# Side-chain edits at the interface of a minibinder and a head-tail adaptor protein

## The starting complex

The starting design is an 80-residue helical minibinder that lays its first two helices across the strands of a head-tail adaptor protein from Hyphomicrobiales. All structures and outcomes here are computed rather than measured, each effect coming from a comparison of predicted interfaces.

Target sequence: MAYETNGFKLLTDGLSGASTMKTWLLDSVDAIATVNTSNYVGDGHARGARQGDIVIVRTRTTTLAGPVTAIHHCWVIDEKTGSDGRGIDLTDGLAITATDTD

Starting design: SNLDLMSEIQISVVLKVKDYYKRMEFMMKSHKIWKEAEKKYGGPLSRKQQKEAIKEIIELYREYAGDEGVEEFEKALENS

The predicted pose of the binder on its target:
Amino acid sequence: MAYETNGFKLLTDGLSGASTMKTWLLDSVDAIATVNTSNYVGDGHARGARQGDIVIVRTRTTTLAGPVTAIHHCWVIDEKTGSDGRGIDLTDGLAITATDTD
Amino acid sequence: SNLDLMSEIQISVVLKVKDYYKRMEFMMKSHKIWKEAEKKYGGPLSRKQQKEAIKEIIELYREYAGDEGVEEFEKALENS
């Protein structure tokens, strides 16, 4: 159960759109209930994630390269989490799940 | 897997649709399609039922992001 920084990536910064809100991708082998724990993404704020950003969370099997078993569309709801103020909190998200992945 | 393909579709919408609120609409509608399929079939979707739901989501993708890339998604779905 551990946040992997190389699994968290910016998809778009919103500079070319009607909103400045960003959209991120998060790959994790942890279940969504762990991922949406306060400050799980412990450097999210430091990396530029802000309240209202979308985070597409992909639940991976075994490794970050493994098959996707769930997709959650989450939003950043809190910023500056953790004792160092570097993290974020996510919503529970809109779930797309499957138990038969191949 | 079917969810690997689904995630590629979701990522492609983000990369092509620059309006945050249109991205959010697509995400909410695609979630609704998936949940309605689960309701229709009475539980978690079989592999075949996932393909049916993804076909609907590809048509939703066409509405939001246009036709470019759709044939590739359709081919990937047939081979998944």
């Amino acid at each position: 159960m551990a946040y992997e920084t190389n699994g968290f990536k910016l998809l778009t910064d919103g500079l070319s759109g009607a909103s400045t809100m960003k959209t991120w991708l998060l790959d994790s082998v942890d279940a969504i209930a762990t991922v949406n724990t306060s400050n799980y993404v412990g450097d999210g704020h430091a990396r530029g994630a802000r309240q209202g950003d979308i985070v597409i969370v992909r639940t991976r099997t075994t490794t970050l390269a493994g098959p996707v078993t769930a997709i959650h569309h989450c939003w950043v709801i809190d910023e500056k989490t953790g004792s160092d103020g570097r993290g974020i909190d996510l919503t529970d998200g809109l779930a797309i799940t499957a138990t038969d992945t191949d | 897997s079917n969810l690997d393909l689904m995630s590629e579709i979701q990522i492609s919408v983000v990369l092509k649709v620059k309006d945050y609120y249109k991205r959010m609409e697509f995400m909410m509608k695609s979630h609704k399609i998936w949940k309605e399929a689960e309701k229709k079939y009475g539980g978690p979707l079989s592999r075949k039922q996932q393909k049916e739901a993804i076909k609907e989501i590809i048509e939703l993708y066409r509405e939001y992001a246009g036709d470019e890339g759709v044939e590739e998604f359709e081919k990937a779905l047939e081979n998944s």

Binder helix 1 runs from target V68 past I71 to L11 and T23. Helix 2 returns from target M21 and W75, across I54 and I56, to L94 through T97. Helix 3 reaches the target's tail at D102. Each trial is compared with the parent, the best design so far.

## The two helices and their flanking loops

Trial 1 combines L3I, S7E, Y20L and H31N, producing far weaker predicted binding. No reliable pose emerges. In the parent, binder S7 hydrogen-bonds to target R58, Y20 to W75 and the G52 backbone, and H31 to the A95 backbone. Leucine cannot reproduce tyrosine's bonds, but the simultaneous edits leave the cause open.

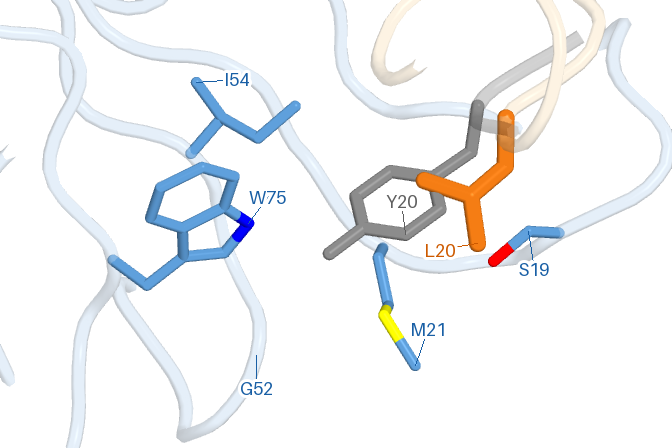
Y20L laid onto the parent's pose, with the old side chain gray, the new one orange, and target S19, M21, G52, I54 and W75 blue. Here and below, any dashes link polar atoms that lie close in one sampled model; the text goes by what most predictions agree on, which may be fewer bonds.

In trial 2, modeling suggests that L3A, L45E and Q50Y greatly loosen binding, again without a dependable pose. Binder L3 rests against target V68, T69, T97 and A98, whereas L45 and Q50 make little or no contact. Alanine plausibly leaves that space underfilled.

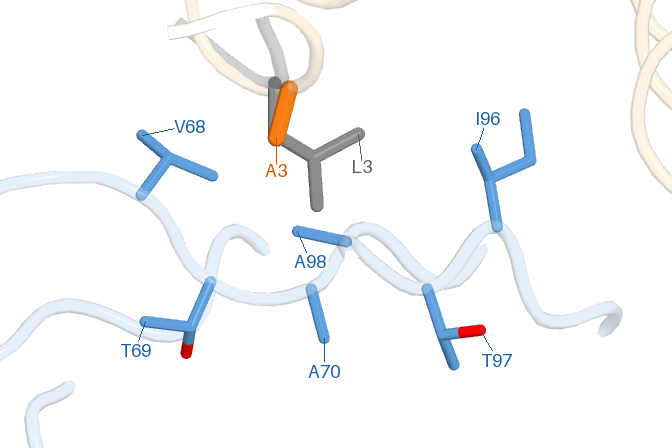
L3A beside target V68, T69, T97 and A98.

Trial 3, with Y20Q, K35R and E38M, is a predicted loss for binding. Tyrosine packs against target S19, M21 and I54; glutamine keeps only M21 and neither hydrogen bond. Binder Q10 also loses target H73, and binder M24 loses W75. Positions 35 and 38 are marginal contacts, so the missing ring is the likeliest explanation.

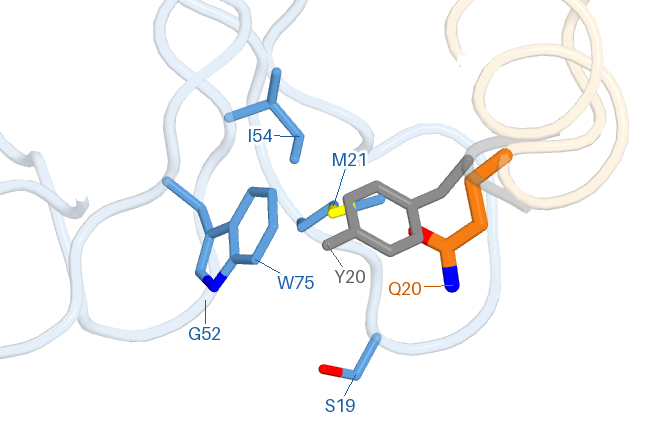
Y20Q near target S19, M21, G52, I54 and W75.

With I11K, L15H and Y20R in trial 4, predicted affinity falls sharply and the pose becomes uncertain. Binder I11 sits on target L11 and L25, and L15 grazes target L11. Placing charges at positions 11 and 20, against largely nonpolar surfaces, probably costs both packing and hydration.

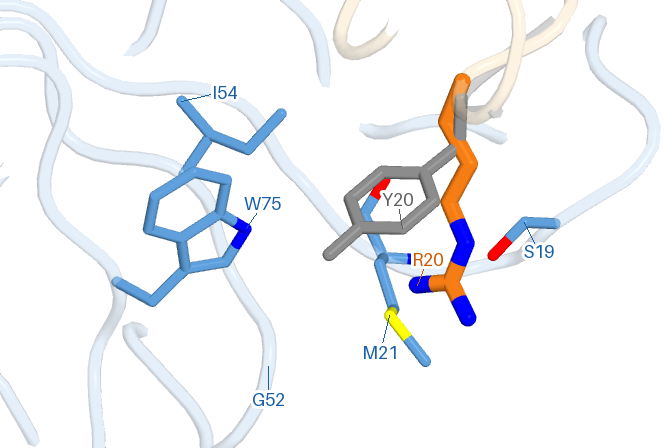
Y20R laid onto the parent's pose, near target M21, G52, I54 and W75.

The S1D, Y20S, M27E and H31F variant of trial 5 performs far worse than the parent in the model. Serine only brushes target S19 and M21. Glutamate at 27 hydrogen-bonds to target H73 but gives up methionine's packing on I54 and I56. Phenylalanine at 31 keeps the packing on target L94 and A95 without the backbone bond. The new polar contacts, including a salt bridge from binder D4 to target R60, apparently cannot compensate.

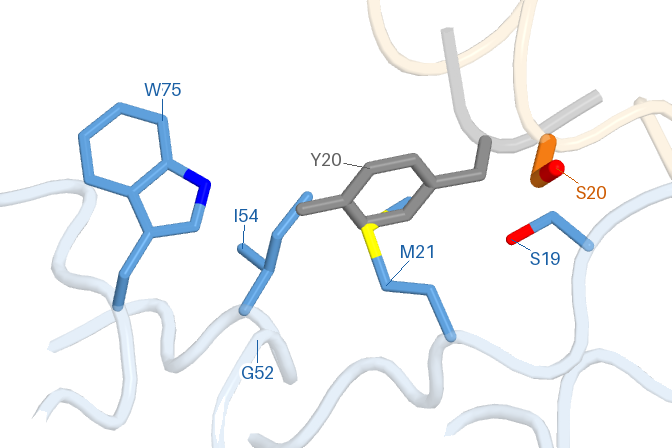
Y20S beside target S19, M21, G52, I54 and W75.

For E8K, K18L and R47K in trial 6, the prediction is much worse binding, with no trustworthy pose. Of the original residues, only binder R47 makes a firm contact, a salt bridge to target D102. Lysine preserves that charge, so the contacts do not readily explain the result.

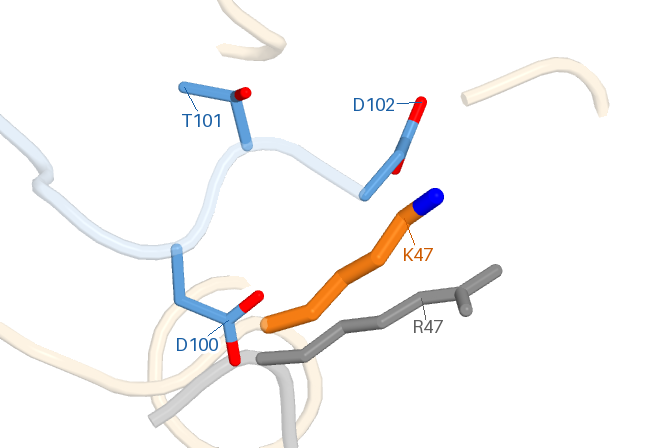
R47K laid onto the parent's pose, beside target D100, T101 and D102.

Trial 7 introduces K18A, M28V, H31E and S46D, which yield weaker predicted binding. Valine at 28 gains packing on target L94, but glutamate at 31 loses both the packing and the backbone hydrogen bond at A95. Unlike histidine, a charged glutamate cannot donate to a backbone carbonyl, which may account for the loss.

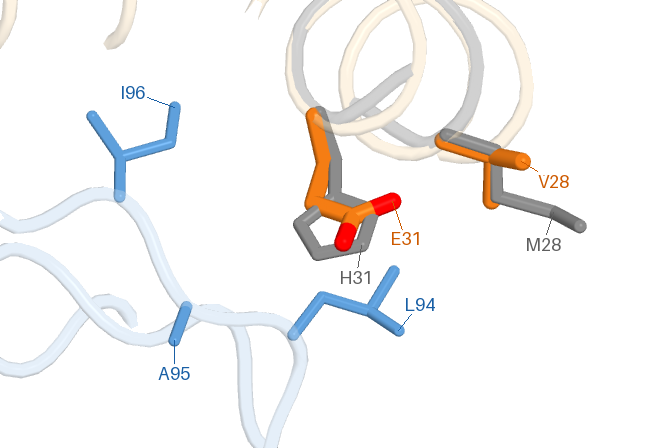
H31E and M28V against target L94, A95 and I96.

## The central strands and their edges

In trial 8, the modeled complex suggests that Q10I, V14I, K18Q and R23K tighten binding. Position 10 trades a hydrogen bond to target H73 for packing across I56, I71 and H73, a surface suited to a branched hydrocarbon. Binder I14 keeps valine's partners, Q18 hydrogen-bonds to target S16, and K23 exchanges a bond to target T23 for one to T12 while packing on I54. Better nonpolar coverage is a plausible cause, though no edit is isolated. All four are carried forward in the new parent.

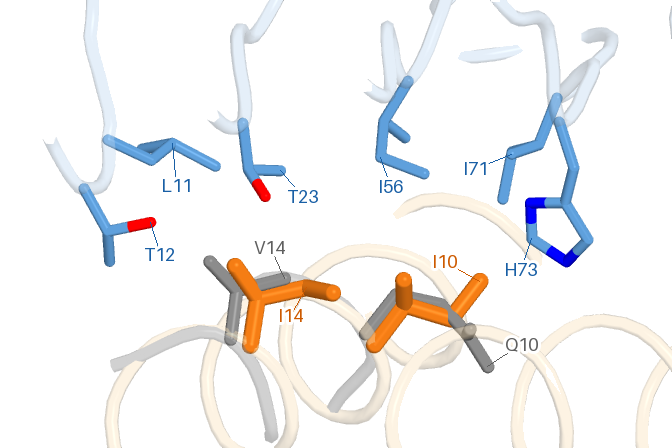
V14I and Q10I among target L11, T23, I56, I71 and H73.

Trial 9, comprising K23P, H31Y and S46T, is a large predicted loss that leaves the pose unresolved. Proline cannot supply lysine's bond to target T12 and may distort helix 2. Tyrosine may also fit poorly where binder H31 meets target L94 and A95.

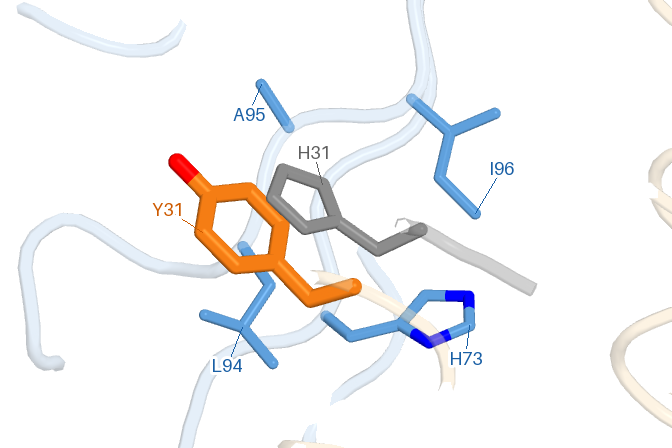
H31Y near target H73, L94, A95 and I96.

As a result of Y20N, M27W, S30H and K35R in trial 10, computed affinity drops steeply. Asparagine at 20 retains only target M21. Tryptophan at 27 contacts target I56 and H73 but loses I54 and W75, suggesting that a rigid ring fits less well than flexible methionine. Binder H30 gains packing on target I96, while binder I10 and K23 lose theirs on I56 and I54, respectively.

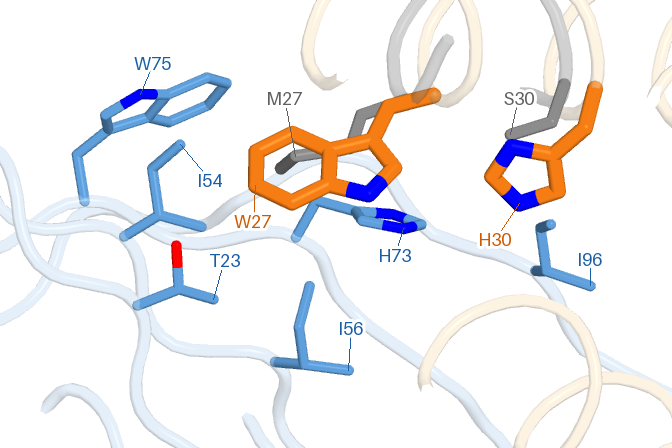
M27W and S30H with target I54, I56, H73, W75 and I96.

In trial 11, the Q18M, Y20S, K23M and S46Y variant fares far worse than the parent in prediction, and its placement is uncertain. The edits remove the side chains that hydrogen-bond to target S16, G52, W75 and T12, probably weakening that whole end of the interface.

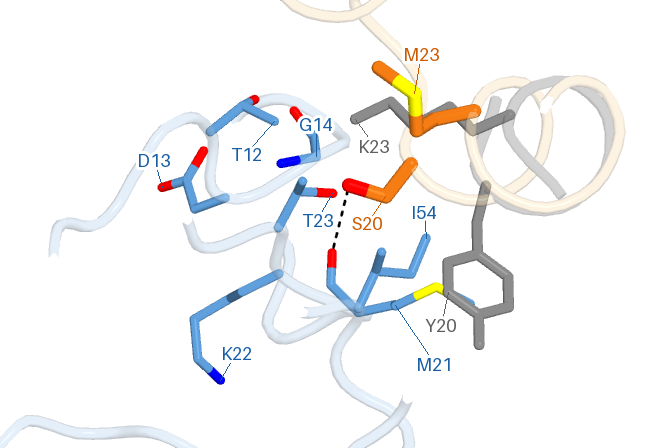
Y20S and K23M near target T12, M21, T23 and I54.

For trial 12, with I14V, Q18E, K23R and Y61H, the forecast is essentially unchanged binding, and the parent stays. Valine still packs on target L11 and T23, arginine bonds to T23 instead of T12, and glutamate loses the bond to S16. Position 61 remains away from the target. Because this variant reverses or replaces every trial 8 edit except Q10I, it points to position 10 as the likeliest source of that gain.

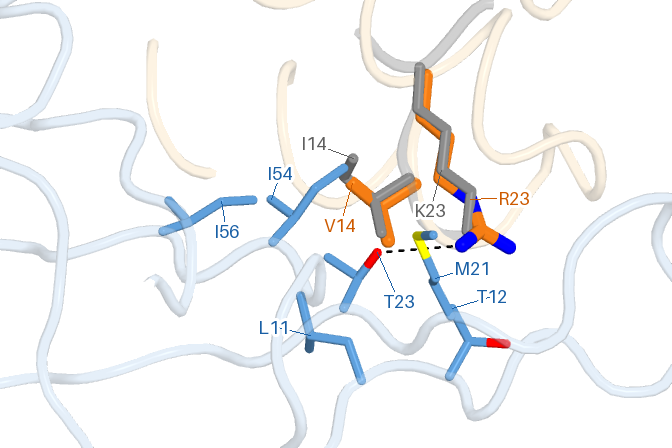
I14V and K23R beside target L11, T12, T23 and I54.

What I11L, M27R and R47Q produce in trial 13 is far weaker predicted binding, with no credible pose. Binder M27 lies on target I54, I56, H73 and W75, where arginine would probably bury a charge. Changes to the contacts of binder I11 with target L25, and of R47 with D102, could also contribute.

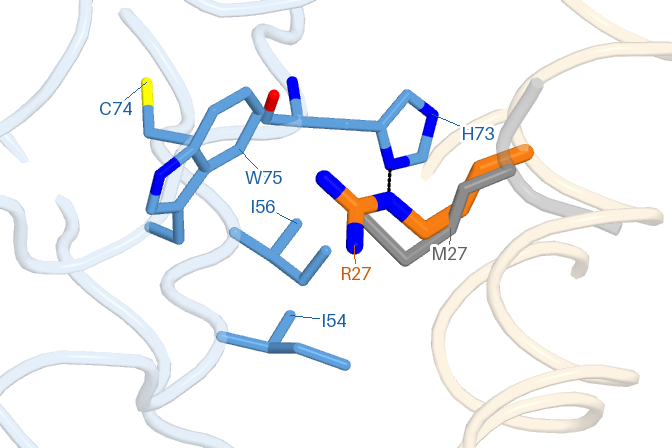
M27R among target I54, I56, H73 and W75.

In trial 14, the model indicates that Y20A, S30E and E38I loosen binding. Alanine keeps only target M21, while position 38 still just grazes T97. Binder E30 adds a hydrogen bond to target H73 and packing on I96, apparently too little to offset the missing tyrosine and some lost helix 1 contacts.

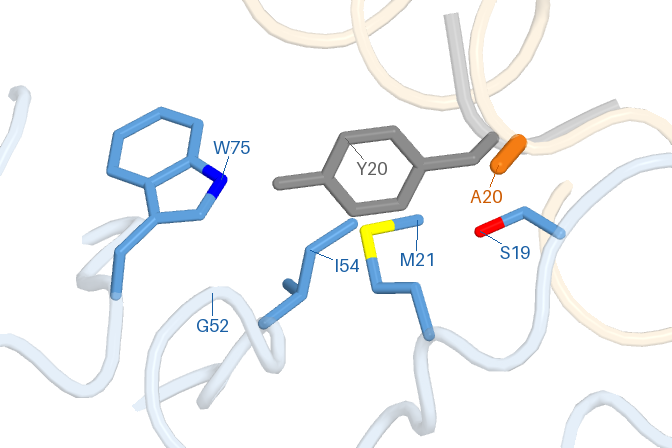
Y20A beside target S19, M21, G52, I54 and W75.

## The binder's loops and the target's tail

Trial 15, with L15Y, D19T and L45F, is a loss for predicted binding. Tyrosine at 15 packs more fully on target L11 and T12, and phenylalanine at 45 skims T97 and T99. Binder R47 gains a salt bridge to target D100, while binder L3 loses target I96 and position 19 its faint touch on A18. These shifts do not clearly explain the decline.

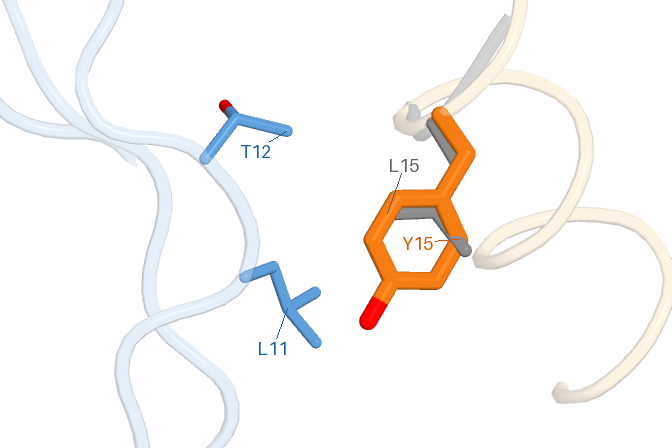
L15Y against target L11 and T12.

With E8D, L45P and K48N in trial 16, predicted affinity increases. None of the original residues contacts the target steadily, and binder D8 still does not. However, P45 forms a backbone-to-backbone hydrogen bond with target T99, and the backbone of N48 bonds to target D102. Binder S1, P44 and R47 gain contacts with target D100, A98 and T101, respectively. Proline may stiffen the loop into a shape that receives the tail, although its effect is not isolated. All three edits are kept.

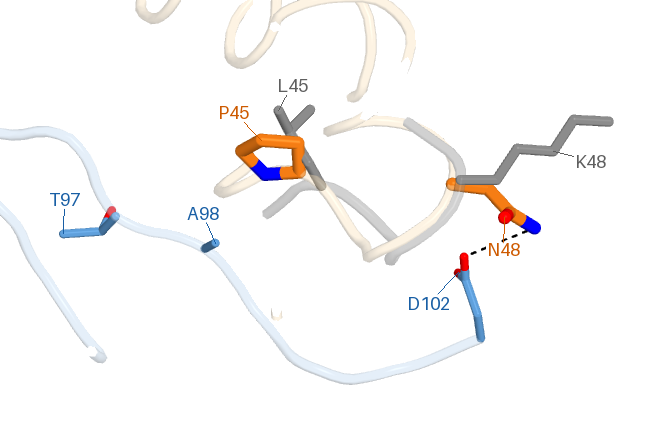
L45P and K48N near target T97, A98 and D102.

## What the target asks of a binder

The best design overall comes from trial 16 and carries E8D, Q10I, V14I, K18Q, R23K, L45P and K48N. It is predicted to bind better than the starting design, with a confidently modeled interface.

Final design: SNLDLMSDIIISVILKVQDYYKKMEFMMKSHKIWKEAEKKYGGPPSRNQQKEAIKEIIELYREYAGDEGVEEFEKALENS

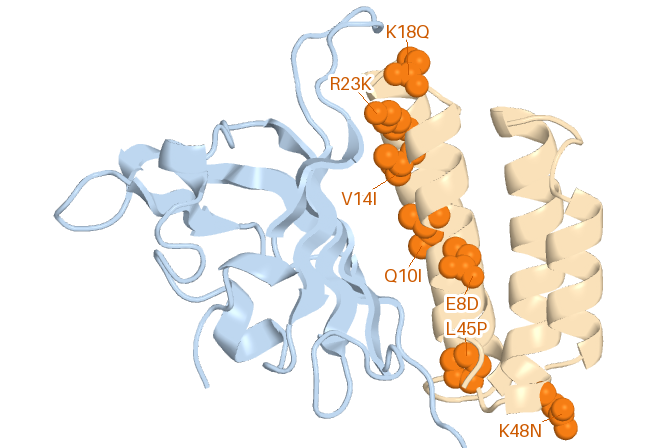
The final complex, with the target pale blue, the binder pale orange, and side chains that differ from the start as orange spheres.

The predictions favor nonpolar side chains over the target's central strands: isoleucine at binder position 10 and methionine at 27, covering target I54, I56, I71 and H73. Binder L3, M6, I11 and W34 extend this packing, and position 14 appears to accept valine or isoleucine.

At the edges, they favor rings that both pack and hydrogen-bond, namely binder Y20 at target G52 and W75, and binder H31 at target A95. Every variant replacing either scores lower, though always alongside other edits. Position 23 appears to accept lysine or arginine. Along the target's tail, the favored arrangement is a loop offering backbone hydrogen bonds, with binder P45 and a retained R47.

The predictions argue against shrinking binder L3, replacing Y20 or H31, putting charge at 11 or 27, and introducing tryptophan at 27 or proline at 23. An extra peripheral contact does not appear to repay the loss of central packing.